Serial Residue Swaps in a Helical Minibinder Directed at a DUF4907 Domain-Containing Protein from Filimonas

The target was a DUF4907 domain-containing protein from Filimonas, possibly one domain of a longer chain, with the sequence MLLAVVSCKEQKKKESPDDLLPIELKLVQLGEGQWGYDIYVDHKMYIKQDRIPAVSGLHAFVSKEEAEKTGKLVVEKIKKGQVPALSKAEIQQLNITIK
The binder was a ninety-residue helical minibinder, and its starting sequence was MARRARGGSADDERLLRALERALRRLLRREPRFRRMKRRLRRLADEDDGEETVLQFLLSMDPGVAALADRMPDPRLQRRAARVARRVIRQ

Structure prediction before any mutation:
Amino acid sequence: MLLAVVSCKEQKKKESPDDLLPIELKLVQLGEGQWGYDIYVDHKMYIKQDRIPAVSGLHAFVSKEEAEKTGKLVVEKIKKGQVPALSKAEIQQLNITIK
Amino acid sequence: MARRARGGSADDERLLRALERALRRLLRREPRFRRMKRRLRRLADEDDGEETVLQFLLSMDPGVAALADRMPDPRLQRRAARVARRVIRQ
């Protein structure tokens, strides 16, 4: 009966760089020429962005690239512990196309 | 000029009330809000900050965002932003 392995030489896990909360930015196509992004923190949905923030009206990003550069700015804010909100000025500085 | 408070205005009030309830539920359930509450309040006091706060809160919950999709009119969106400010200050 070798069914119980009681060897207790479990290596213990010291917190490693891989234990930093993972942040994933996933680009999402919402329709033809319509893009958004999802951001996950620690594998949980953190932000679902289906419109360009801080502009009047309901406008999706027109390209994957513009959605990505916007989402990357939000990810950087999360990494810095900032409120991950984007102002109108920040959107303007990213040169986002408003269709 | 006749006052036409019915129709669109009544629908607007219903949407704004539904948005307020949805925002209160979101903020009650969202641990991240407690950590950023004061910073969100300061942000709301800046120029155009109410809209910035509203848009961030919409990004936290698809159900709340869906309500805002039914408010395409810019005047109604500004009212929605004021609702968001009121909710985060309570």

The site on the target combined a strand, Tyr46 to Gln49, with two loops, one running from Arg51 to Leu58 and the other from Gly81 to Ser87, and ended at Lys88. It offered nonpolar side chains (Val83, Pro84, Ala85), exposed backbone and a few charges. In the starting model, binder helix 2 faced Tyr46 and Val83, helix 3 lay along Pro53 and the Val83 to Ala85 stretch, and helices 4 and 5 reached Arg51, Gly57 and Leu58. Both the structures and the verdicts on binding described here were computed, not measured.

The first mutant carried p.Arg39Ile, in helix 2. It was predicted to associate with the target far less readily than the template, here the starting design, which was retained. Arg39 had hydrogen-bonded through its side chain to the backbone of target Gly81 and lain against Val83. With Ile39 the model settled on no dependable placement, so new contacts could not be read. Isoleucine's side chain cannot form hydrogen bonds, which may have contributed.

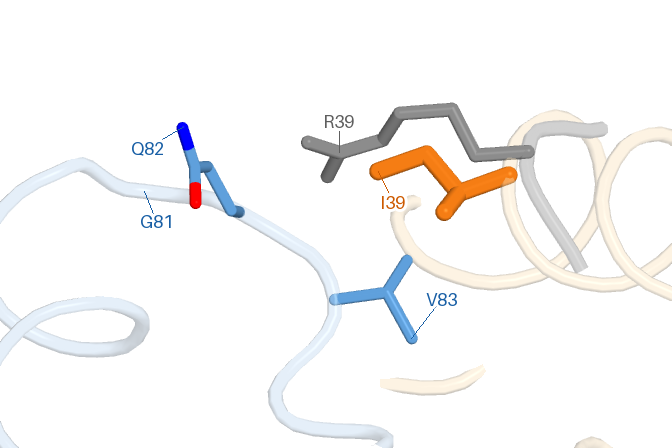
Close-up of p.Arg39Ile laid onto the template's pose, with the old side chain in gray, the new one in orange and target residues Gly81, Gln82 and Val83 in blue. In every panel, a dashed line is a polar contact in that particular model; the text counts only contacts that most of the models share.

The next mutant combined p.Met36Phe/p.Leu58Gly, in helices 2 and 3. Predicted recognition of the target was improved over the template, and the double mutant became the new template. Met36 had touched target Val83; Phe36 covered both Val83 and Pro84. Binder Leu58 had only grazed target Arg51, and Gly58 made no steady contact. The binder also shifted: Met60 now met Tyr46, while Arg32 and Arg39 lost their hydrogen bonds to the target backbone. The larger aromatic surface may have helped, but the two swaps were not separated.

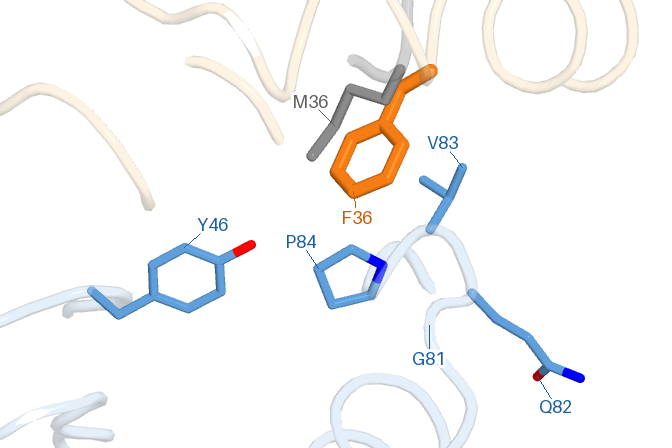
Close-up of p.Met36Phe beside target residues Tyr46, Gly81, Gln82, Val83 and Pro84.

The swap p.Phe56Glu, in helix 3, was predicted to weaken binding severely, and the template stood. Phe56 had rested on target Val83, Pro84 and Ala85. No reliable pose emerged with Glu56. The likely reason is that a charged side chain is poorly suited to a nonpolar patch.

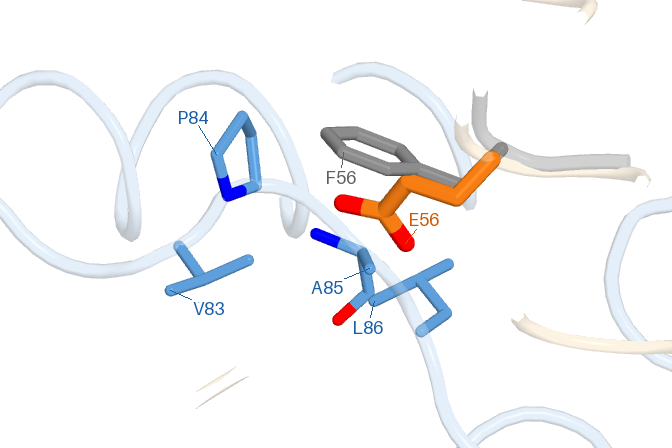
Close-up of p.Phe56Glu laid onto the template's pose, with target residues Val83, Pro84, Ala85 and Leu86.

At position 55, also in helix 3, the swap was p.Gln55Trp. Computationally, this binder bound unfavorably compared with the template, which was kept. The Gln55 side chain had hydrogen-bonded to the backbone of target Ala54; Trp55 merely lay against that residue. Arg39 regained its bond to the Gly81 backbone, but Leu43 lost Ser87 and Thr52 lost Ala54. The bulky indole may have cost more in polar contact than it returned in surface.

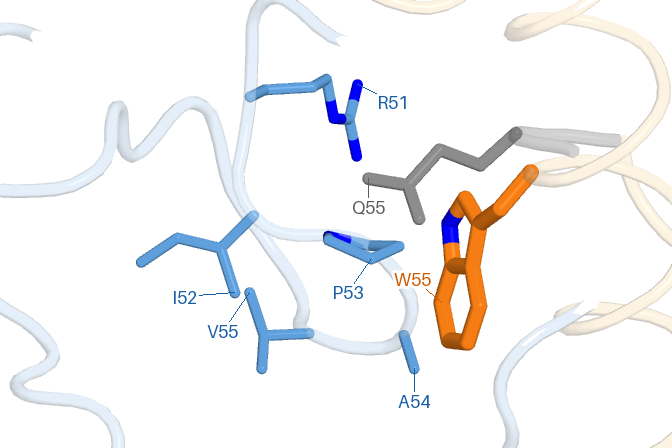
Close-up of p.Gln55Trp with target residues Arg51, Ile52, Pro53, Ala54 and Val55.

Further along helix 3, the mutant carried p.Met60Leu. The swap was predicted to be a serious setback, and the template was unchanged. Met60 had sat against the ring of target Tyr46, whereas Leu60 met Ile47 instead. Leucine is nonpolar too, so hydrophobicity alone did not preserve the predicted fit; its shorter side chain may have been the difference.

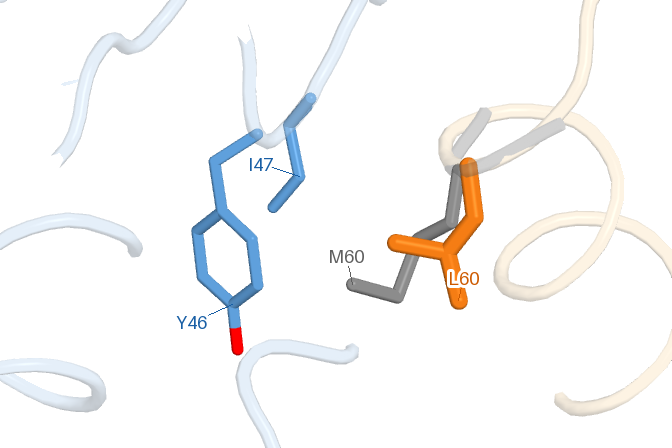
Close-up of p.Met60Leu with target residues Tyr46 and Ile47.

The same position was then shortened further, in p.Met60Ala. As a result, predicted affinity decreased greatly, and the template again stood. Ala60 hardly reached Tyr46, and Leu43 lost its contact with Ser87. Lost side-chain length is a plausible cause here as well.

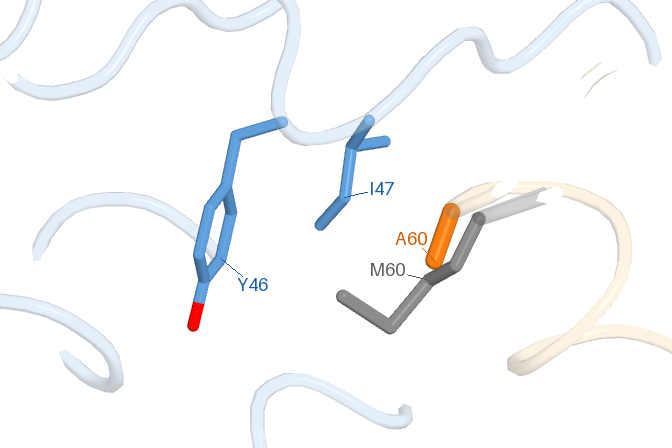
Close-up of p.Met60Ala with target residues Tyr46 and Ile47.

Position 55 was revisited with p.Gln55Asp. This mutant was predicted to associate more readily than the template and replaced it. Asp55 kept the side-chain hydrogen bond to the backbone of target Ala54 and added contact with Pro53. The pose shifted again: Arg32 and Arg39 recovered their bonds to the backbones of Tyr46 and Gly81, and Phe36 touched Gln82, while Met60 left Tyr46 and Leu43 left Ser87. A compact polar group that preserved the Ala54 bond may have suited this loop better than tryptophan did.

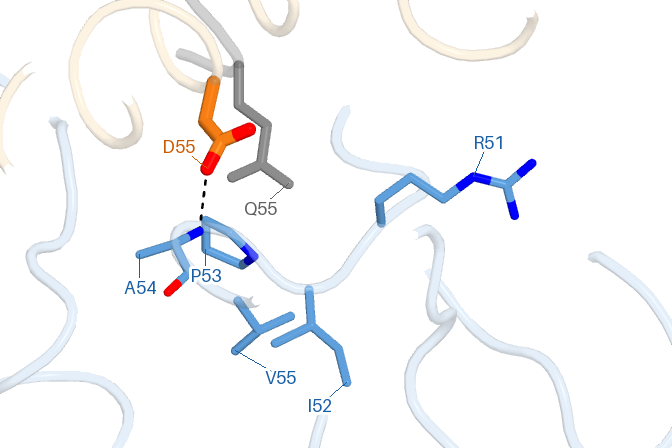
Close-up of p.Gln55Asp with target residues Arg51, Ile52, Pro53, Ala54 and Val55.

In helix 4, p.Asp69Arg reversed a charge. Predicted recognition of the target was poorer than in the template, which was retained. Asp69 had formed a salt bridge with target Arg51; Arg69 paired with target Asp50 instead, and binder Asp55 took up Arg51. Although charges were still matched, placing a positive group near Arg51 may have been unfavorable.

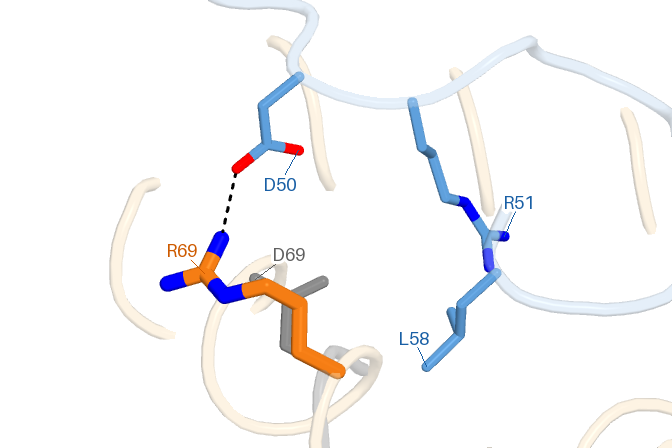
Close-up of p.Asp69Arg with target residues Asp50, Arg51 and Leu58.

The swap p.Phe56Glu was tried again, now beside Asp55. It was again predicted to weaken binding severely, and the template did not change. Phe56 still covered Val83, Pro84 and Ala85, and with Glu56 the model once more gave no trustworthy pose. The same mismatch between charge and a nonpolar surface probably applied in both backgrounds.

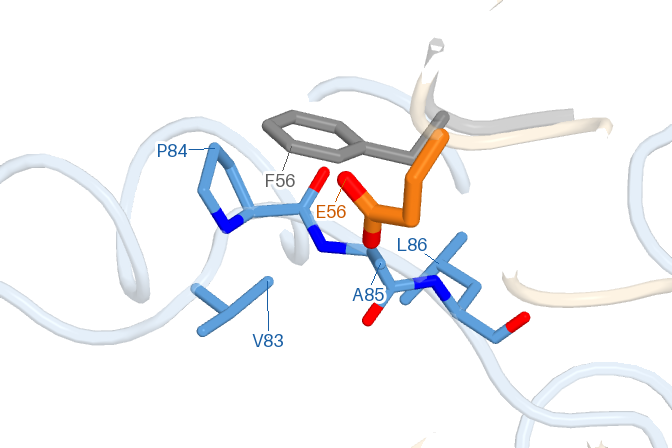
Close-up of p.Phe56Glu, in the background containing Asp55, laid onto the template's pose with target residues Val83, Pro84, Ala85 and Leu86.

Near the start of helix 3, the mutant carried p.Glu51Arg. Computationally, it bound favorably compared with the template and became the new one. Glu51 had made no steady contact, whereas the side chain of Arg51 hydrogen-bonded to the backbone of target Val55. That added polar contact is a reasonable explanation for the gain.

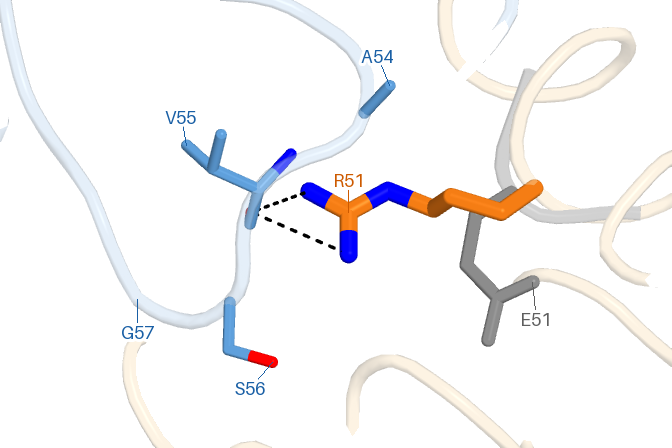
Close-up of p.Glu51Arg with target residues Ala54, Val55, Ser56 and Gly57.

In helix 4, the swap was p.Ala68Gly. It was predicted to be a wash, and the template was kept. Both residues only skimmed target Leu58, so there was little contact to lose.

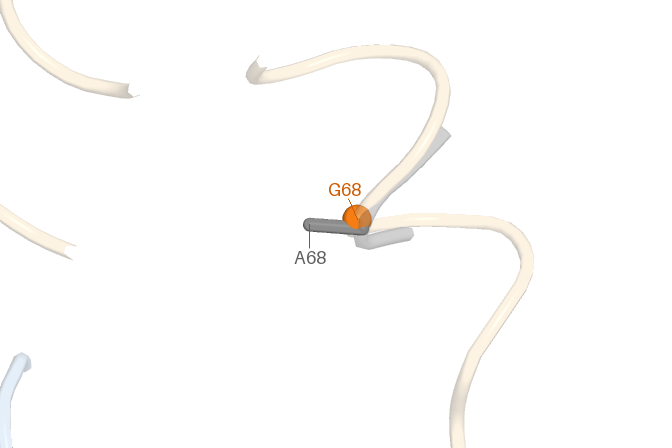
Close-up of p.Ala68Gly, where no target residue lies near enough to be drawn.

Helices 2 and 3 were then changed together in p.Arg35Phe/p.Ser59Asn. Predicted affinity decreased greatly, and the template stood. Arg35 had grazed Tyr46, and Phe35 grazed Gly81. Asn59 kept the contact with Ile47 and the backbone-to-backbone hydrogen bond with Lys48, and even added a bond to Gln49. The listed contacts therefore do not explain the loss, nor can it be assigned to either swap.

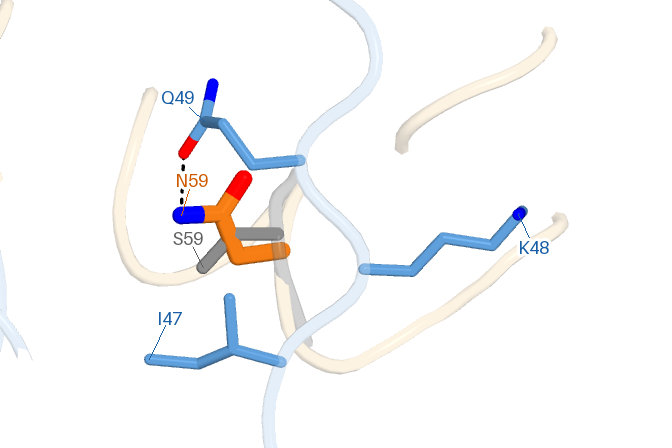
Close-up of p.Ser59Asn, from the double mutant, with target residues Ile47, Lys48 and Gln49.

Another double mutant carried p.Arg51Lys/p.Phe56Leu, both in helix 3. It was predicted to associate as readily as the template, which was retained. Lys51 preserved the hydrogen bond to the Val55 backbone. Leu56 still covered Pro84 and Ala85 but not Val83, and Thr52 lost its contacts with Ala85 and Leu86. Keeping a basic group at 51 and a nonpolar one at 56 may have been enough to hold the prediction level.

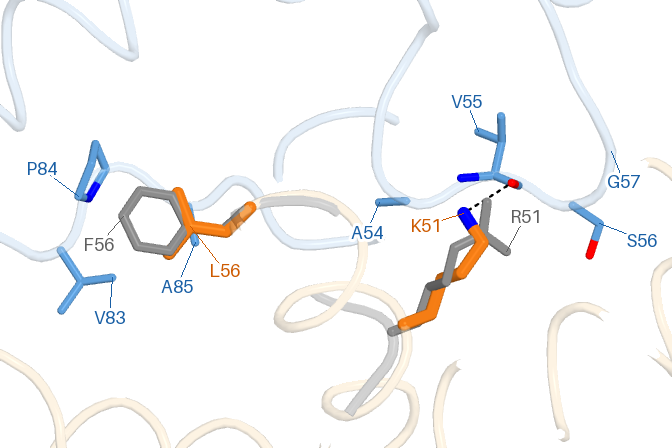
Close-up of p.Arg51Lys/p.Phe56Leu with target residues Ala54 to Gly57 and Val83 to Ala85.

In helix 2, p.Phe36Met/p.Leu43Ile came next. Predicted recognition of the target was equal to that of the template, which remained in place. Met36 kept Val83 but gave up Pro84, while Ile43 moved from skirting Ala85 to resting on Val83. Thr52 lost its contacts with Leu86. The new nonpolar contact may have offset some of the loss.

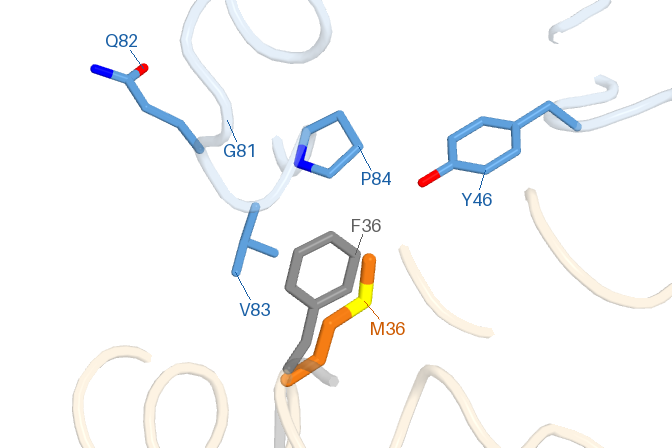
Close-up of p.Phe36Met, from the double mutant, with target residues Tyr46, Gly81, Gln82, Val83 and Pro84.

The loop before helix 5 was altered by p.Met71Glu. The swap was predicted to weaken binding severely, and the template was unchanged. Met71 had only brushed target Leu58, and Glu71 touched nothing steadily. Neighboring Pro72 lost Leu58, and Thr52 lost Leu86, although Leu40 gained Val83. A negative charge may be unwelcome beside nonpolar Leu58, but such slight direct contact does not fully explain so large a drop.

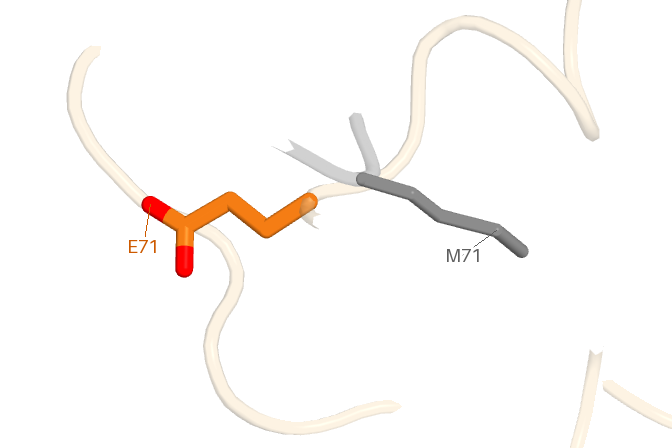
Close-up of p.Met71Glu, where no target residue lies near enough to be drawn.

At position 51, the swap was p.Arg51Tyr. Computationally, this binder bound far less favorably than the template, which was kept. Tyr51 made no steady contact, so the hydrogen bond to the Val55 backbone vanished. Asp55 also exchanged its bond to the Ala54 backbone for one to Gln49. Losing the basic side chain's polar contact probably mattered, since lysine had retained it.

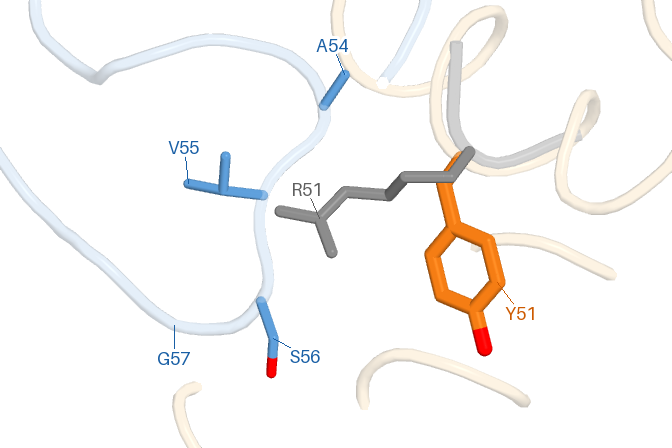
Close-up of p.Arg51Tyr with target residues Ala54, Val55, Ser56 and Gly57.

Position 59 was changed alone in p.Ser59Asp. It was predicted to be a serious setback, and the template stood. Asp59 kept Ile47 and the backbone bond with Lys48 and gained a hydrogen bond to Gln49. Elsewhere, Thr52 lost its bond to the Leu86 backbone and Gln77 lost Gly57. An added local bond evidently did not secure a better prediction, and the direct contacts at 59 leave the reason open.

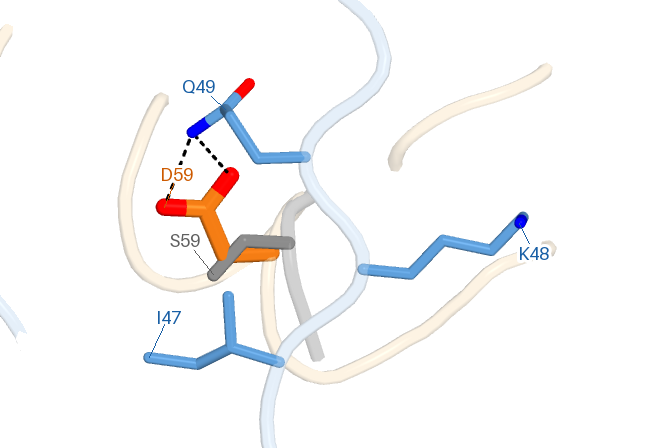
Close-up of p.Ser59Asp with target residues Ile47, Lys48 and Gln49.

The swap p.Phe36Met was then made without a partner. Predicted affinity held, and the template was retained. Met36 again kept Val83 and lost Pro84. Met60 regained Tyr46, while Arg32 lost its bond to the Tyr46 backbone and Thr52 lost Leu86. Both side chains are nonpolar, which may be what this position chiefly requires.

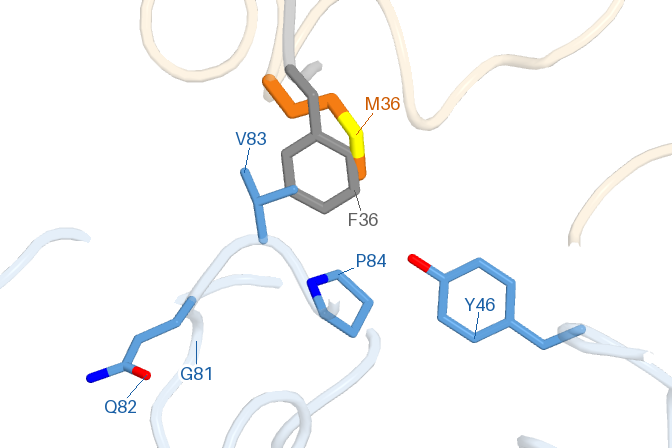
Close-up of p.Phe36Met alone, with target residues Tyr46, Gly81, Gln82, Val83 and Pro84.

In helix 2, the mutant carried p.Arg32Met. It was predicted to associate less readily than the template, which was kept. Met32 still lay against Tyr46 but could not replace the side-chain hydrogen bond to that residue's backbone. Met60 gained Tyr46, while Phe36 lost Pro84 and Thr52 lost Leu86. The missing polar contact may have contributed, though the preceding mutant lost the same bond without a predicted penalty.

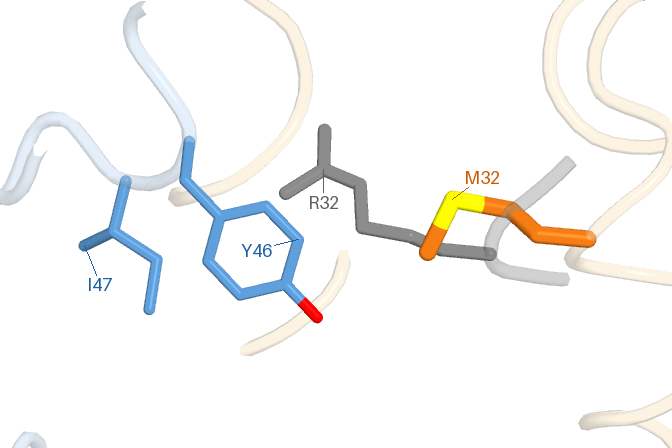
Close-up of p.Arg32Met with target residues Tyr46 and Ile47.

The overall best was thus the template carrying p.Met36Phe/p.Glu51Arg/p.Gln55Asp/p.Leu58Gly, predicted to bind far better than the starting design, with the sequence MARRARGGSADDERLLRALERALRRLLRREPRFRRFKRRLRRLADEDDGERTVLDFLGSMDPGVAALADRMPDPRLQRRAARVARRVIRQ

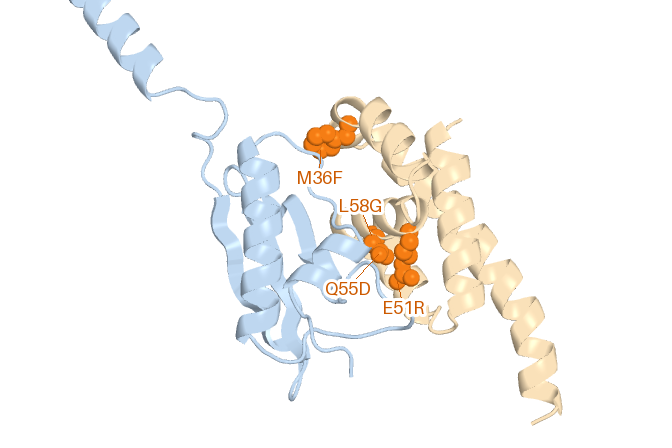
The whole final complex, with the target in pale blue, the binder in pale orange and the side chains that differ from the start shown as orange spheres.

Taken together, the predictions favored a binder that met this target with nonpolar side chains on the Val83 to Ala85 loop and polar ones at the exposed backbone. Position 56 carried the nonpolar contact: phenylalanine served well, leucine was tolerated alongside Lys51, and glutamate was strongly disfavored in both backgrounds tried. Position 36 accepted phenylalanine or methionine in the later template, so the early gain shared with Gly58 cannot be credited to Phe36. Methionine was favored at 60 over leucine or alanine, although those swaps were tested only before the pose shifted.

Among the polar positions, 55 favored aspartate, which held the Ala54 backbone, over glutamine, and disfavored tryptophan. Position 51 favored arginine over glutamate or tyrosine; lysine was tolerated alongside Leu56. Arginine was preferred at 39 and 32, but their backbone bonds came and went among well-ranked models, so those bonds alone did not decide the outcome. Aspartate at 69 suited target Arg51 better than arginine did.

The predictions also advised against placing acid at 56, 59 or 71, and against counting a new hydrogen bond as a gain in itself: Asp59 made one and still fared far worse, as did Asn59 when paired with Phe35. Serine was therefore the safer choice at 59. Position 68, at the margin, accepted alanine or glycine equally. Thr52, Pro72, Pro74 and Gln77 also touched the target in the final model, but they were never varied, and their importance remains open.